Designing a nanobody against a putative bacterial endonuclease

How does one protein grip a surface made largely of loops, where charged, polar and greasy groups lie side by side? Burying hydrocarbon pays, but every polar group stripped of water needs a new partner. This is the problem that a site on a putative bacterial endonuclease poses for our nanobody. Every structure and binding verdict here comes from computation rather than experiment.

Target sequence: MYYIYILRCQDNSLYIGITTDIKRRFHEHISKANKGAKYTKAHAVESIEFCMVCQNRSIASKMEYRLKTLSKKQKENLIQNHDNLKIYFQDQLDLSLYEIIQVNIE

Starting nanobody: EVQLVESGGGVVQPGGSLRLSCAASGFTDPIILMYWYRQAAGIERELIASIFRNGVTDYVDSVKGRFTISRDNSENTMYLQMNSLRAEDTGLYYCTAVTSIITSPLGPGGLYWGQGTLVTVSS

In silico complex, binder last:
Amino acid sequence: MYYIYILRCQDNSLYIGITTDIKRRFHEHISKANKGAKYTKAHAVESIEFCMVCQNRSIASKMEYRLKTLSKKQKENLIQNHDNLKIYFQDQLDLSLYEIIQVNIE
Amino acid sequence: EVQLVESGGGVVQPGGSLRLSCAASGFTDPIILMYWYRQAAGIERELIASIFRNGVTDYVDSVKGRFTISRDNSENTMYLQMNSLRAEDTGLYYCTAVTSIITSPLGPGGLYWGQGTLVTVSS
């Protein structure tokens, strides 16, 4: 399975990624490790703000792409109200292939 | 206590059928997604089939048309109907689940795992 996630950085910027292991990937982003993304090495990661699960990489990559087309304001709106997922993407994606989940990892 | 218990494994001849079950208990959050993995001796676990709570399924190519995954949400039980079994289907079969809320700590790979059920396909 694949997770699609939005991270909040301490400078209030947002980063979007996908992974097969959300716990490991979050730790890679918050550590000084070279395995984190270039962006999150330069922008200290604070939290996971949004997460979805789906069955395979192709489905995950389609959602990742669409999330990356959103403005900062639209990403903030999605974090605050998950109904915006349908408003933004119901015509571009089959949203039945995705489920929003809560991730509580320190 | 969160538990996943696989059952229904056994010895069958090539071309035979088996039905595996995965009983989930002790989960306080809804189970969103359930998977079947298999592990042959000396090989890493491979994903073979998955099912969402809404009934959407996915399969790897090697089992498409032979295996059918299903679930009974009222009993938190998942099934794998395996038809036209081949020698290469031999291995330990594991189920796993993803819930609507993920907390630390989790099992290996951030997932809950059972002990597995052995399937042997031999003449």

Numbering runs sequentially along each chain, without an antibody scheme. At the start, the binder's CDR1 and CDR2 loops meet the target around Gln55 and Glu99, while CDR3 pairs its backbone with target Gln102 and Asn104. Each trial makes a substitution in the best design so far, called the parent.

Problem 1. Binder Thr99, in CDR3, only grazes target Ile101. True or false: serine in place of Thr99 would boost predicted affinity.

Solution. False; predicted affinity stays about level, and we keep threonine. Serine grazes the same residue, so the missing methyl group probably contributes little.

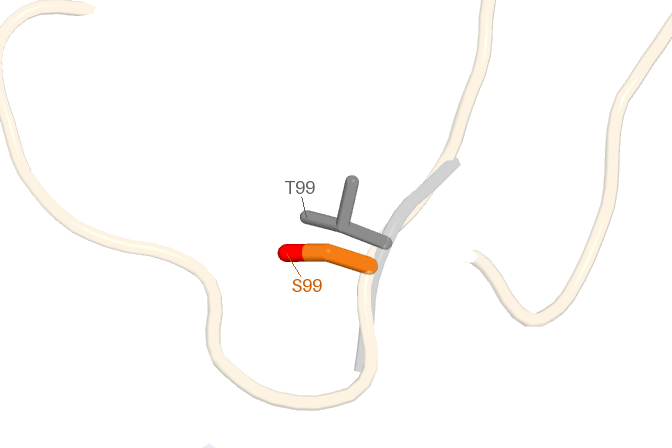
Serine in place of binder Thr99, old side chain gray and new orange; target residues, blue in close-ups, are too distant to appear here. Here and below, any dashes link polar atoms that lie close in one sampled model; some don't hold up in repeat predictions, and the text doesn't count them.

Problem 2. Binder Gly109, in CDR3, lightly brushes target Asp21. Describe how the variant with glutamate in place of Gly109 binds compared with the parent.

Solution. It is predicted to bind much as the parent does, so glycine stays. Glutamate brings negative charge near Asp21, but water may soften the repulsion.

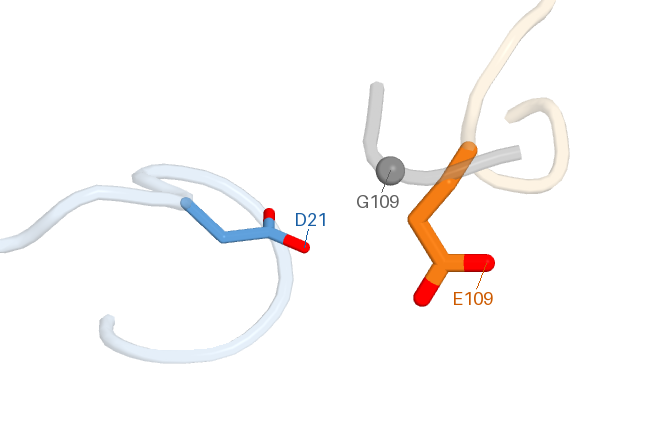
Glutamate in place of binder Gly109, beside target Asp21.

Problem 3. Binder Phe52, in CDR2, rests against target Val53, Gln55, Leu97 and Tyr98. Could you tell me whether tyrosine in place of Phe52 improves affinity?

Solution. No, predicted affinity drops sharply, and the parent stands. No reliable bound arrangement emerges, so we can only infer that the added hydroxyl is unwelcome on this partly greasy patch.

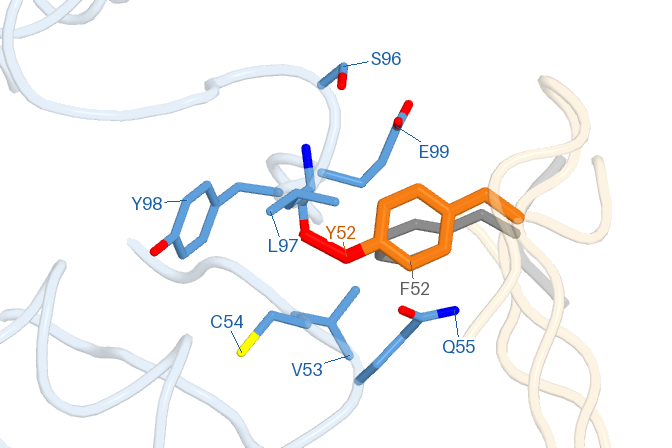
Tyrosine in place of binder Phe52, with target Val53, Gln55, Leu97 and Tyr98.

Problem 4. Binder Ser104, in CDR3, skims target Lys23, Asn104 and Ile105. Should glutamate in place of Ser104 be considered a downgrade?

Solution. No, it is a predicted upgrade and becomes the parent. Glutamate forms a salt bridge with Lys23 and lies against Ile105. Its charge and longer reach plausibly turn a glancing contact into a useful one.

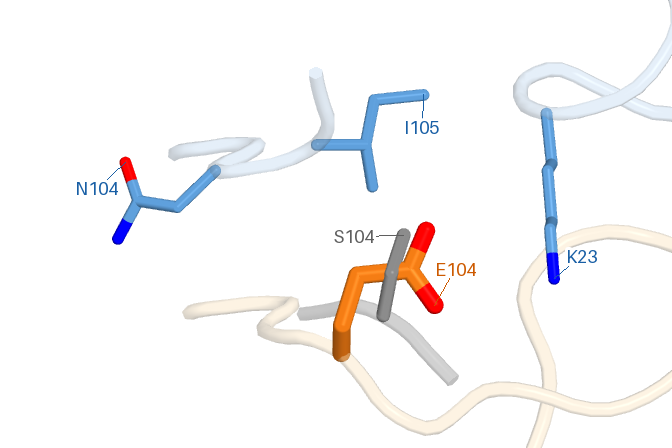
Glutamate in place of binder Ser104, with target Lys23, Asn104 and Ile105.

Problem 5. Binder Glu104 now pairs with target Lys23 and touches Ile105. Is the interaction likely to be reinforced by isoleucine in place of Glu104?

Solution. No, predicted binding is left about as it is, and glutamate stays. Isoleucine nestles against target Ile22, Lys23, Phe26 and Val103, with backbone hydrogen bonds to target Asn104 and Glu106. Binder Thr103 gains contact with target Glu106, while binder Ile101 and Ile102 lose their packing against target Gln102 and Val103, respectively. The new contacts seem to offset these losses and the missing salt bridge.

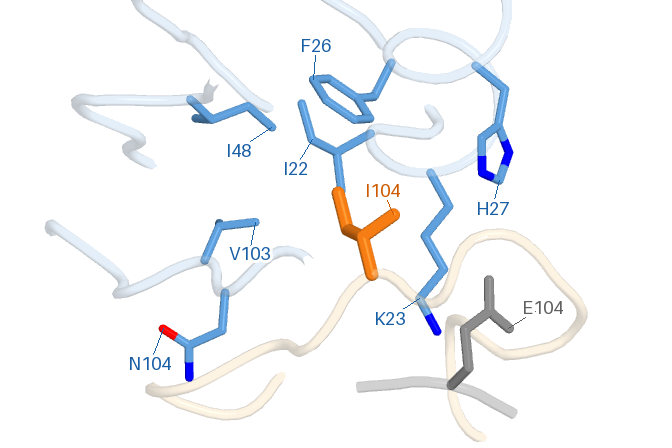
Isoleucine in place of binder Glu104, the old binder overlaid on the new pose, with target Ile22, Lys23, Phe26 and Val103.

Problem 6. Binder Ser100, in CDR3, shares a backbone hydrogen bond with target Gln102. True or false: asparagine in place of Ser100 would boost affinity.

Solution. False; predicted affinity falls steeply, and serine stays. The variant cannot be placed on the target with confidence. Perhaps a larger side chain disturbs the close approach that backbone pairing needs.

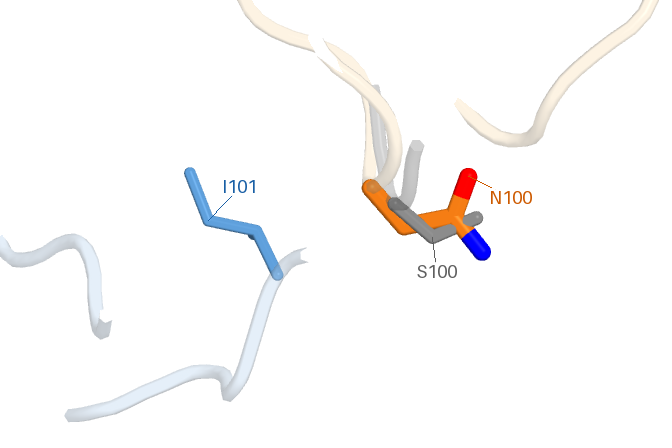
Asparagine in place of binder Ser100, beside target Ile101.

Problem 7. In the current parent, binder Phe52 contacts target Gln55, Leu97, Tyr98 and Glu99. Describe how binding changes with leucine in place of Phe52.

Solution. The variant is predicted to bind more tightly and becomes the parent. Leucine keeps only the Gln55 and Leu97 contacts, so added contact cannot explain the gain. A smaller nonpolar side chain may simply fit more comfortably.

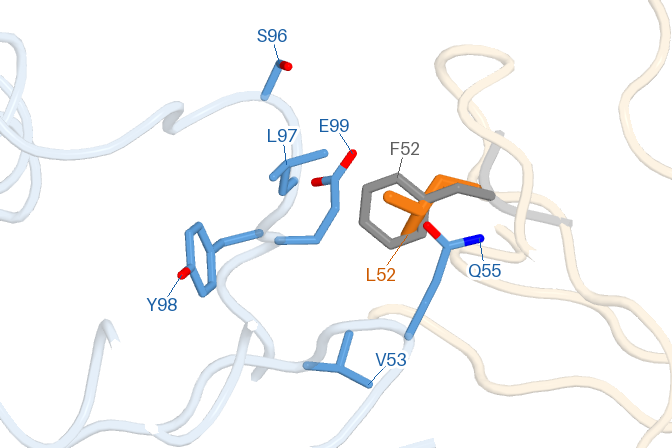
Leucine in place of binder Phe52, with target Gln55, Leu97, Tyr98 and Glu99.

Problem 8. Binder Leu52 sits against target Gln55 and Leu97. Would you tell me whether aspartate in place of Leu52 improves affinity?

Solution. No, predicted affinity plunges, and leucine stays. There is no trustworthy pose to inspect, but burying a charge beside Leu97 is probably costly, consistent with the result for tyrosine's polar hydroxyl.

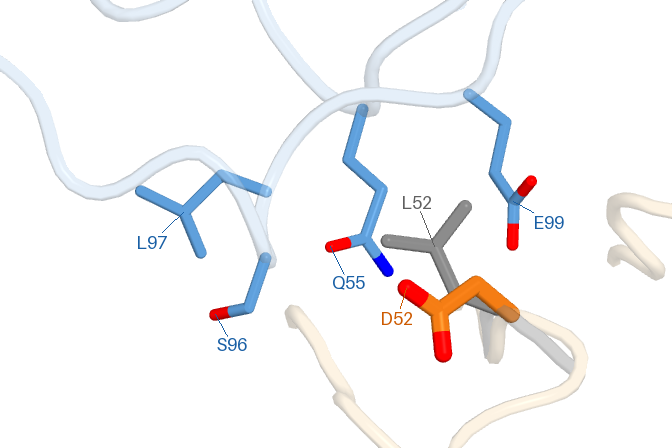
Aspartate in place of binder Leu52, overlaid on the parent's pose, with target Gln55, Ser96, Leu97 and Glu99.

Problem 9. Binder Arg53, in CDR2, forms a salt bridge with target Glu99. We would like to know whether aspartate in place of Arg53 is a downgrade.

Solution. Yes, a large predicted downgrade, so arginine stays. No convincing complex emerges. Reversing the charge presumably replaces attraction to Glu99 with repulsion.

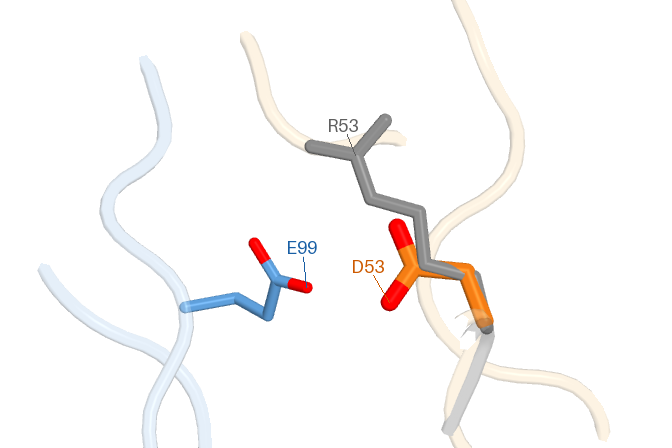
Aspartate in place of binder Arg53, overlaid on the parent's pose, beside target Glu99.

Problem 10. Binder Gly109 still just reaches target Asp21. Is the interaction likely to be reinforced by aspartate in place of Gly109?

Solution. No, modelled binding is essentially unchanged, and we keep glycine. Like glutamate, aspartate puts a like charge near Asp21 without evident cost, suggesting a forgiving edge of the interface.

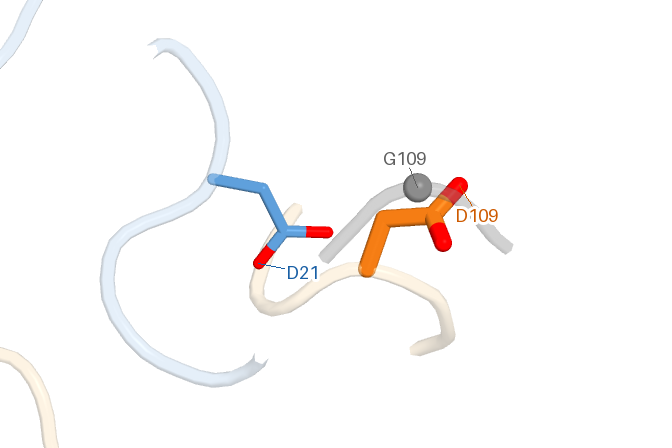
Aspartate in place of binder Gly109, beside target Asp21.

Problem 11. Binder Asp58, in CDR2, leans on target Gln55. True or false: leucine in place of Asp58 would boost affinity.

Solution. False; computed affinity goes down, and aspartate stays. Leucine touches target Gln55 and Asn56, while binder Leu33 loses contact with Gln55. A hydrocarbon may be a poor neighbour for these polar amides.

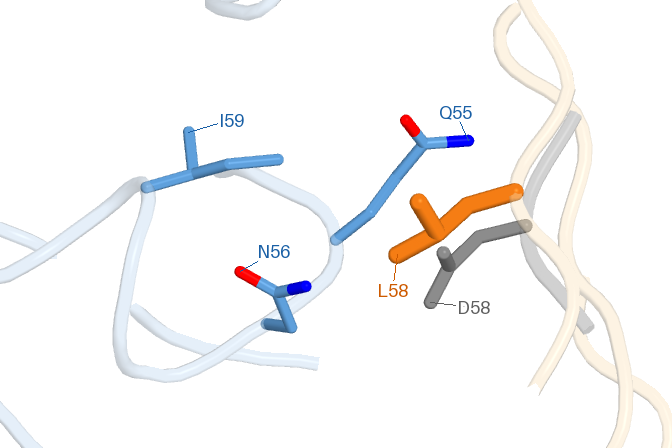
Leucine in place of binder Asp58, with target Gln55, Asn56 and Ile59.

Problem 12. Take binder Asp58 again, resting on target Gln55. Describe how the variant with histidine in place of Asp58 compares with the parent.

Solution. It is predicted to bind far more weakly and is set aside. Histidine also touches Gln55 and Asn56, so the contacts do not explain the loss. Both results suggest that aspartate's small size or negative charge matters.

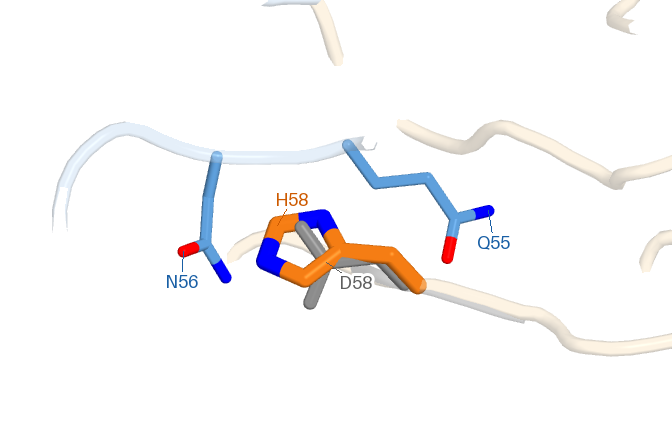
Histidine in place of binder Asp58, with target Gln55 and Asn56.

Problem 13. Binder Asn54, in CDR2, hydrogen-bonds to the backbone of target Ser96. Can anyone tell me whether serine in place of Asn54 improves affinity?

Solution. No, predicted affinity drops, and asparagine stays. Serine only brushes target Ser96 and Glu99, and is probably too short to keep the bond. A new contact between binder Ile32 and target Ile101 does not make up the difference.

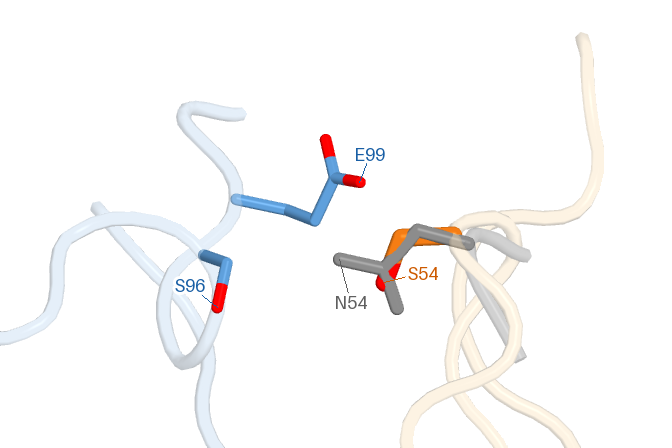
Serine in place of binder Asn54, with target Ser96 and Glu99.

Problem 14. Return to binder Arg53 and its salt bridge with target Glu99. Should tyrosine in place of Arg53 count as a downgrade?

Solution. Yes, a severe one by prediction, and the parent stands. Tyrosine lies against Glu99 and hydrogen-bonds to it, yet a neutral partner apparently cannot replace the positive charge.

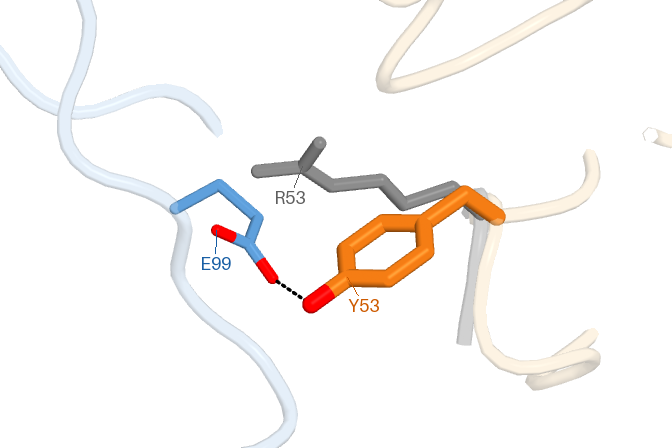
Tyrosine in place of binder Arg53, beside target Glu99.

Problem 15. Binder Asn54 holds its hydrogen bond to the target backbone at Ser96. Is leucine in place of Asn54 likely to reinforce the interaction?

Solution. No, it is predicted to undermine it badly, so we keep asparagine. Leucine finds no lasting target contact, although binder Thr103 gains one with target Asn104. Leucine is roughly asparagine's size, which points again to the lost hydrogen bond.

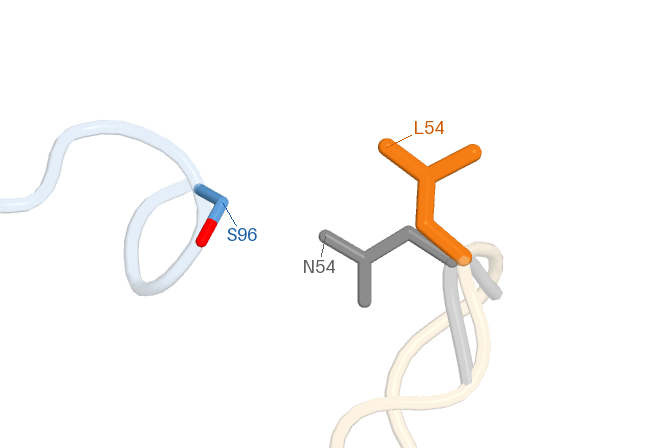
Leucine in place of binder Asn54, beside target Ser96.

Problem 16. Binder Ser100 pairs its backbone with that of target Gln102. True or false: tryptophan in place of Ser100 would boost affinity.

Solution. False; predicted affinity falls a long way, and serine stays. Tryptophan keeps the backbone bond and adds contact with target Ile100, but binder Leu33 loses target Gln55. Its bulk may shift the binder, which, together with the asparagine result, argues for a small residue.

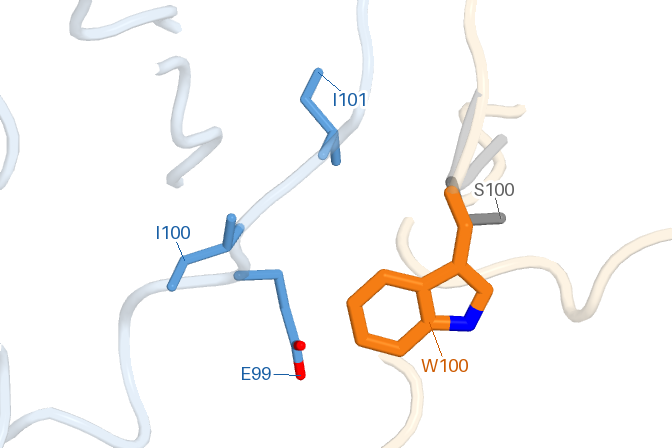
Tryptophan in place of binder Ser100, with target Glu99, Ile100 and Ile101.

Problem 17. Binder Ile32, in CDR1, rests against target Glu99. Describe how binding changes with valine in place of Ile32.

Solution. The variant is predicted to bind more tightly and becomes the parent. Valine keeps the Glu99 contact, and neighbouring binder Leu33 now reaches target Val53. Trimming a carbon may let the loop settle better.

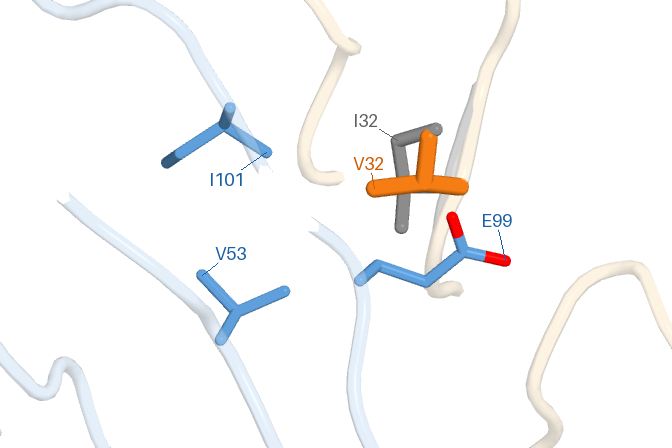
Valine in place of binder Ile32, with target Val53, Glu99 and Ile101.

Problem 18. Binder Leu33, in CDR1, touches target Val53 and Gln55. Please tell me whether valine in place of Leu33 improves affinity.

Solution. No, predicted affinity is about steady, and leucine stays. Valine keeps Val53 but loses Gln55, while binder Val98 gains contact with target Ile101. The changes may cancel.

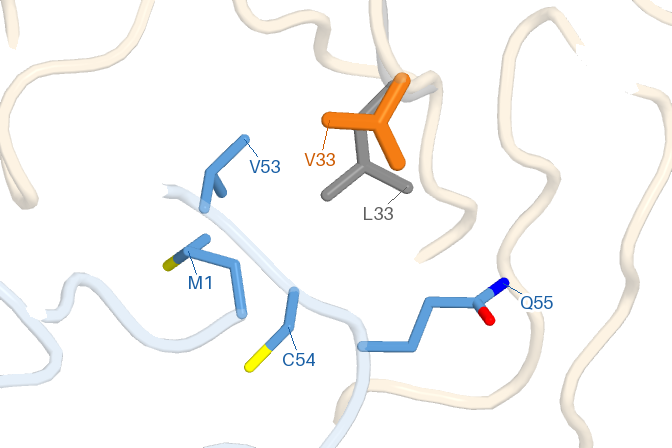
Valine in place of binder Leu33, with target Met1, Val53, Cys54 and Gln55.

Problem 19. Binder Ile101, in CDR3, lies against target Gln102. Should methionine in place of Ile101 be considered a downgrade?

Solution. No, it is essentially a lateral move in predicted binding, and isoleucine stays. Methionine makes the same contact, suggesting that either nonpolar shape serves.

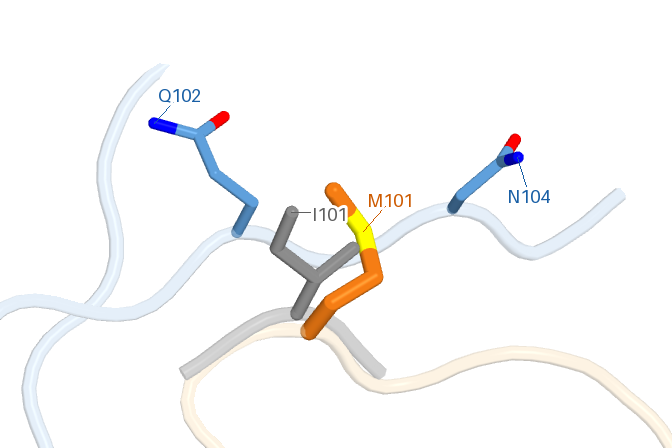
Methionine in place of binder Ile101, with target Gln102 and Asn104.

The best design overall carries valine in place of Ile32, leucine in place of Phe52 and glutamate in place of Ser104. It is predicted to bind far better than the starting nanobody, though confidence in its modelled interface is only moderate.

Final nanobody: EVQLVESGGGVVQPGGSLRLSCAASGFTDPIVLMYWYRQAAGIERELIASILRNGVTDYVDSVKGRFTISRDNSENTMYLQMNSLRAEDTGLYYCTAVTSIITEPLGPGGLYWGQGTLVTVSS

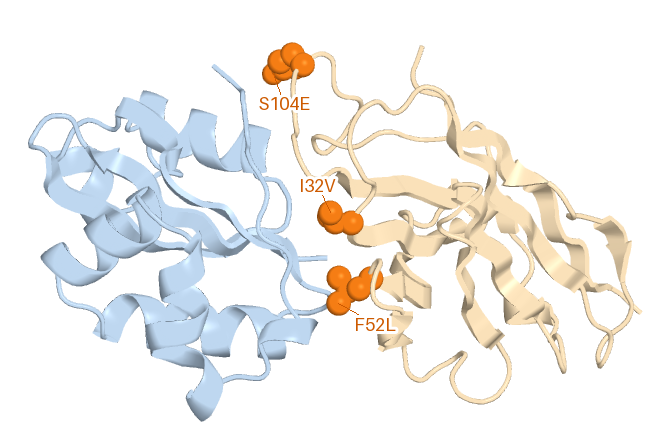
The whole final complex, target pale blue and binder pale orange, with side chains that differ from the start as orange spheres.

What, then, does this target want? In the binder's CDR2, the predictions favor nonpolar leucine at 52 against target Gln55 and Leu97, positive arginine at 53 facing target Glu99, asparagine at 54 bonding to the target backbone at Ser96, and aspartate at 58 beside target Gln55. In CDR1, they prefer valine to isoleucine at 32 and accept leucine or valine at 33.

In CDR3, they favor a small serine at 100, where the backbones pair, and a side chain at 104 that reaches the surface around target Lys23, whether by glutamate's salt bridge or isoleucine's packing. Binder positions 99, 101 and 109 tolerate the substitutions tried. Binder Ile102 extends the backbone pairing, Ser50 and Val56 hydrogen-bond to target Gln55, and binder Tyr35 and Leu111 cover target Met1, though no trial tests these residues.

The predictions argue against adding polarity at binder position 52, removing the positive charge at 53, giving up the hydrogen bond at 54, and putting larger side chains at 58 or 100, even when they touch more of the target.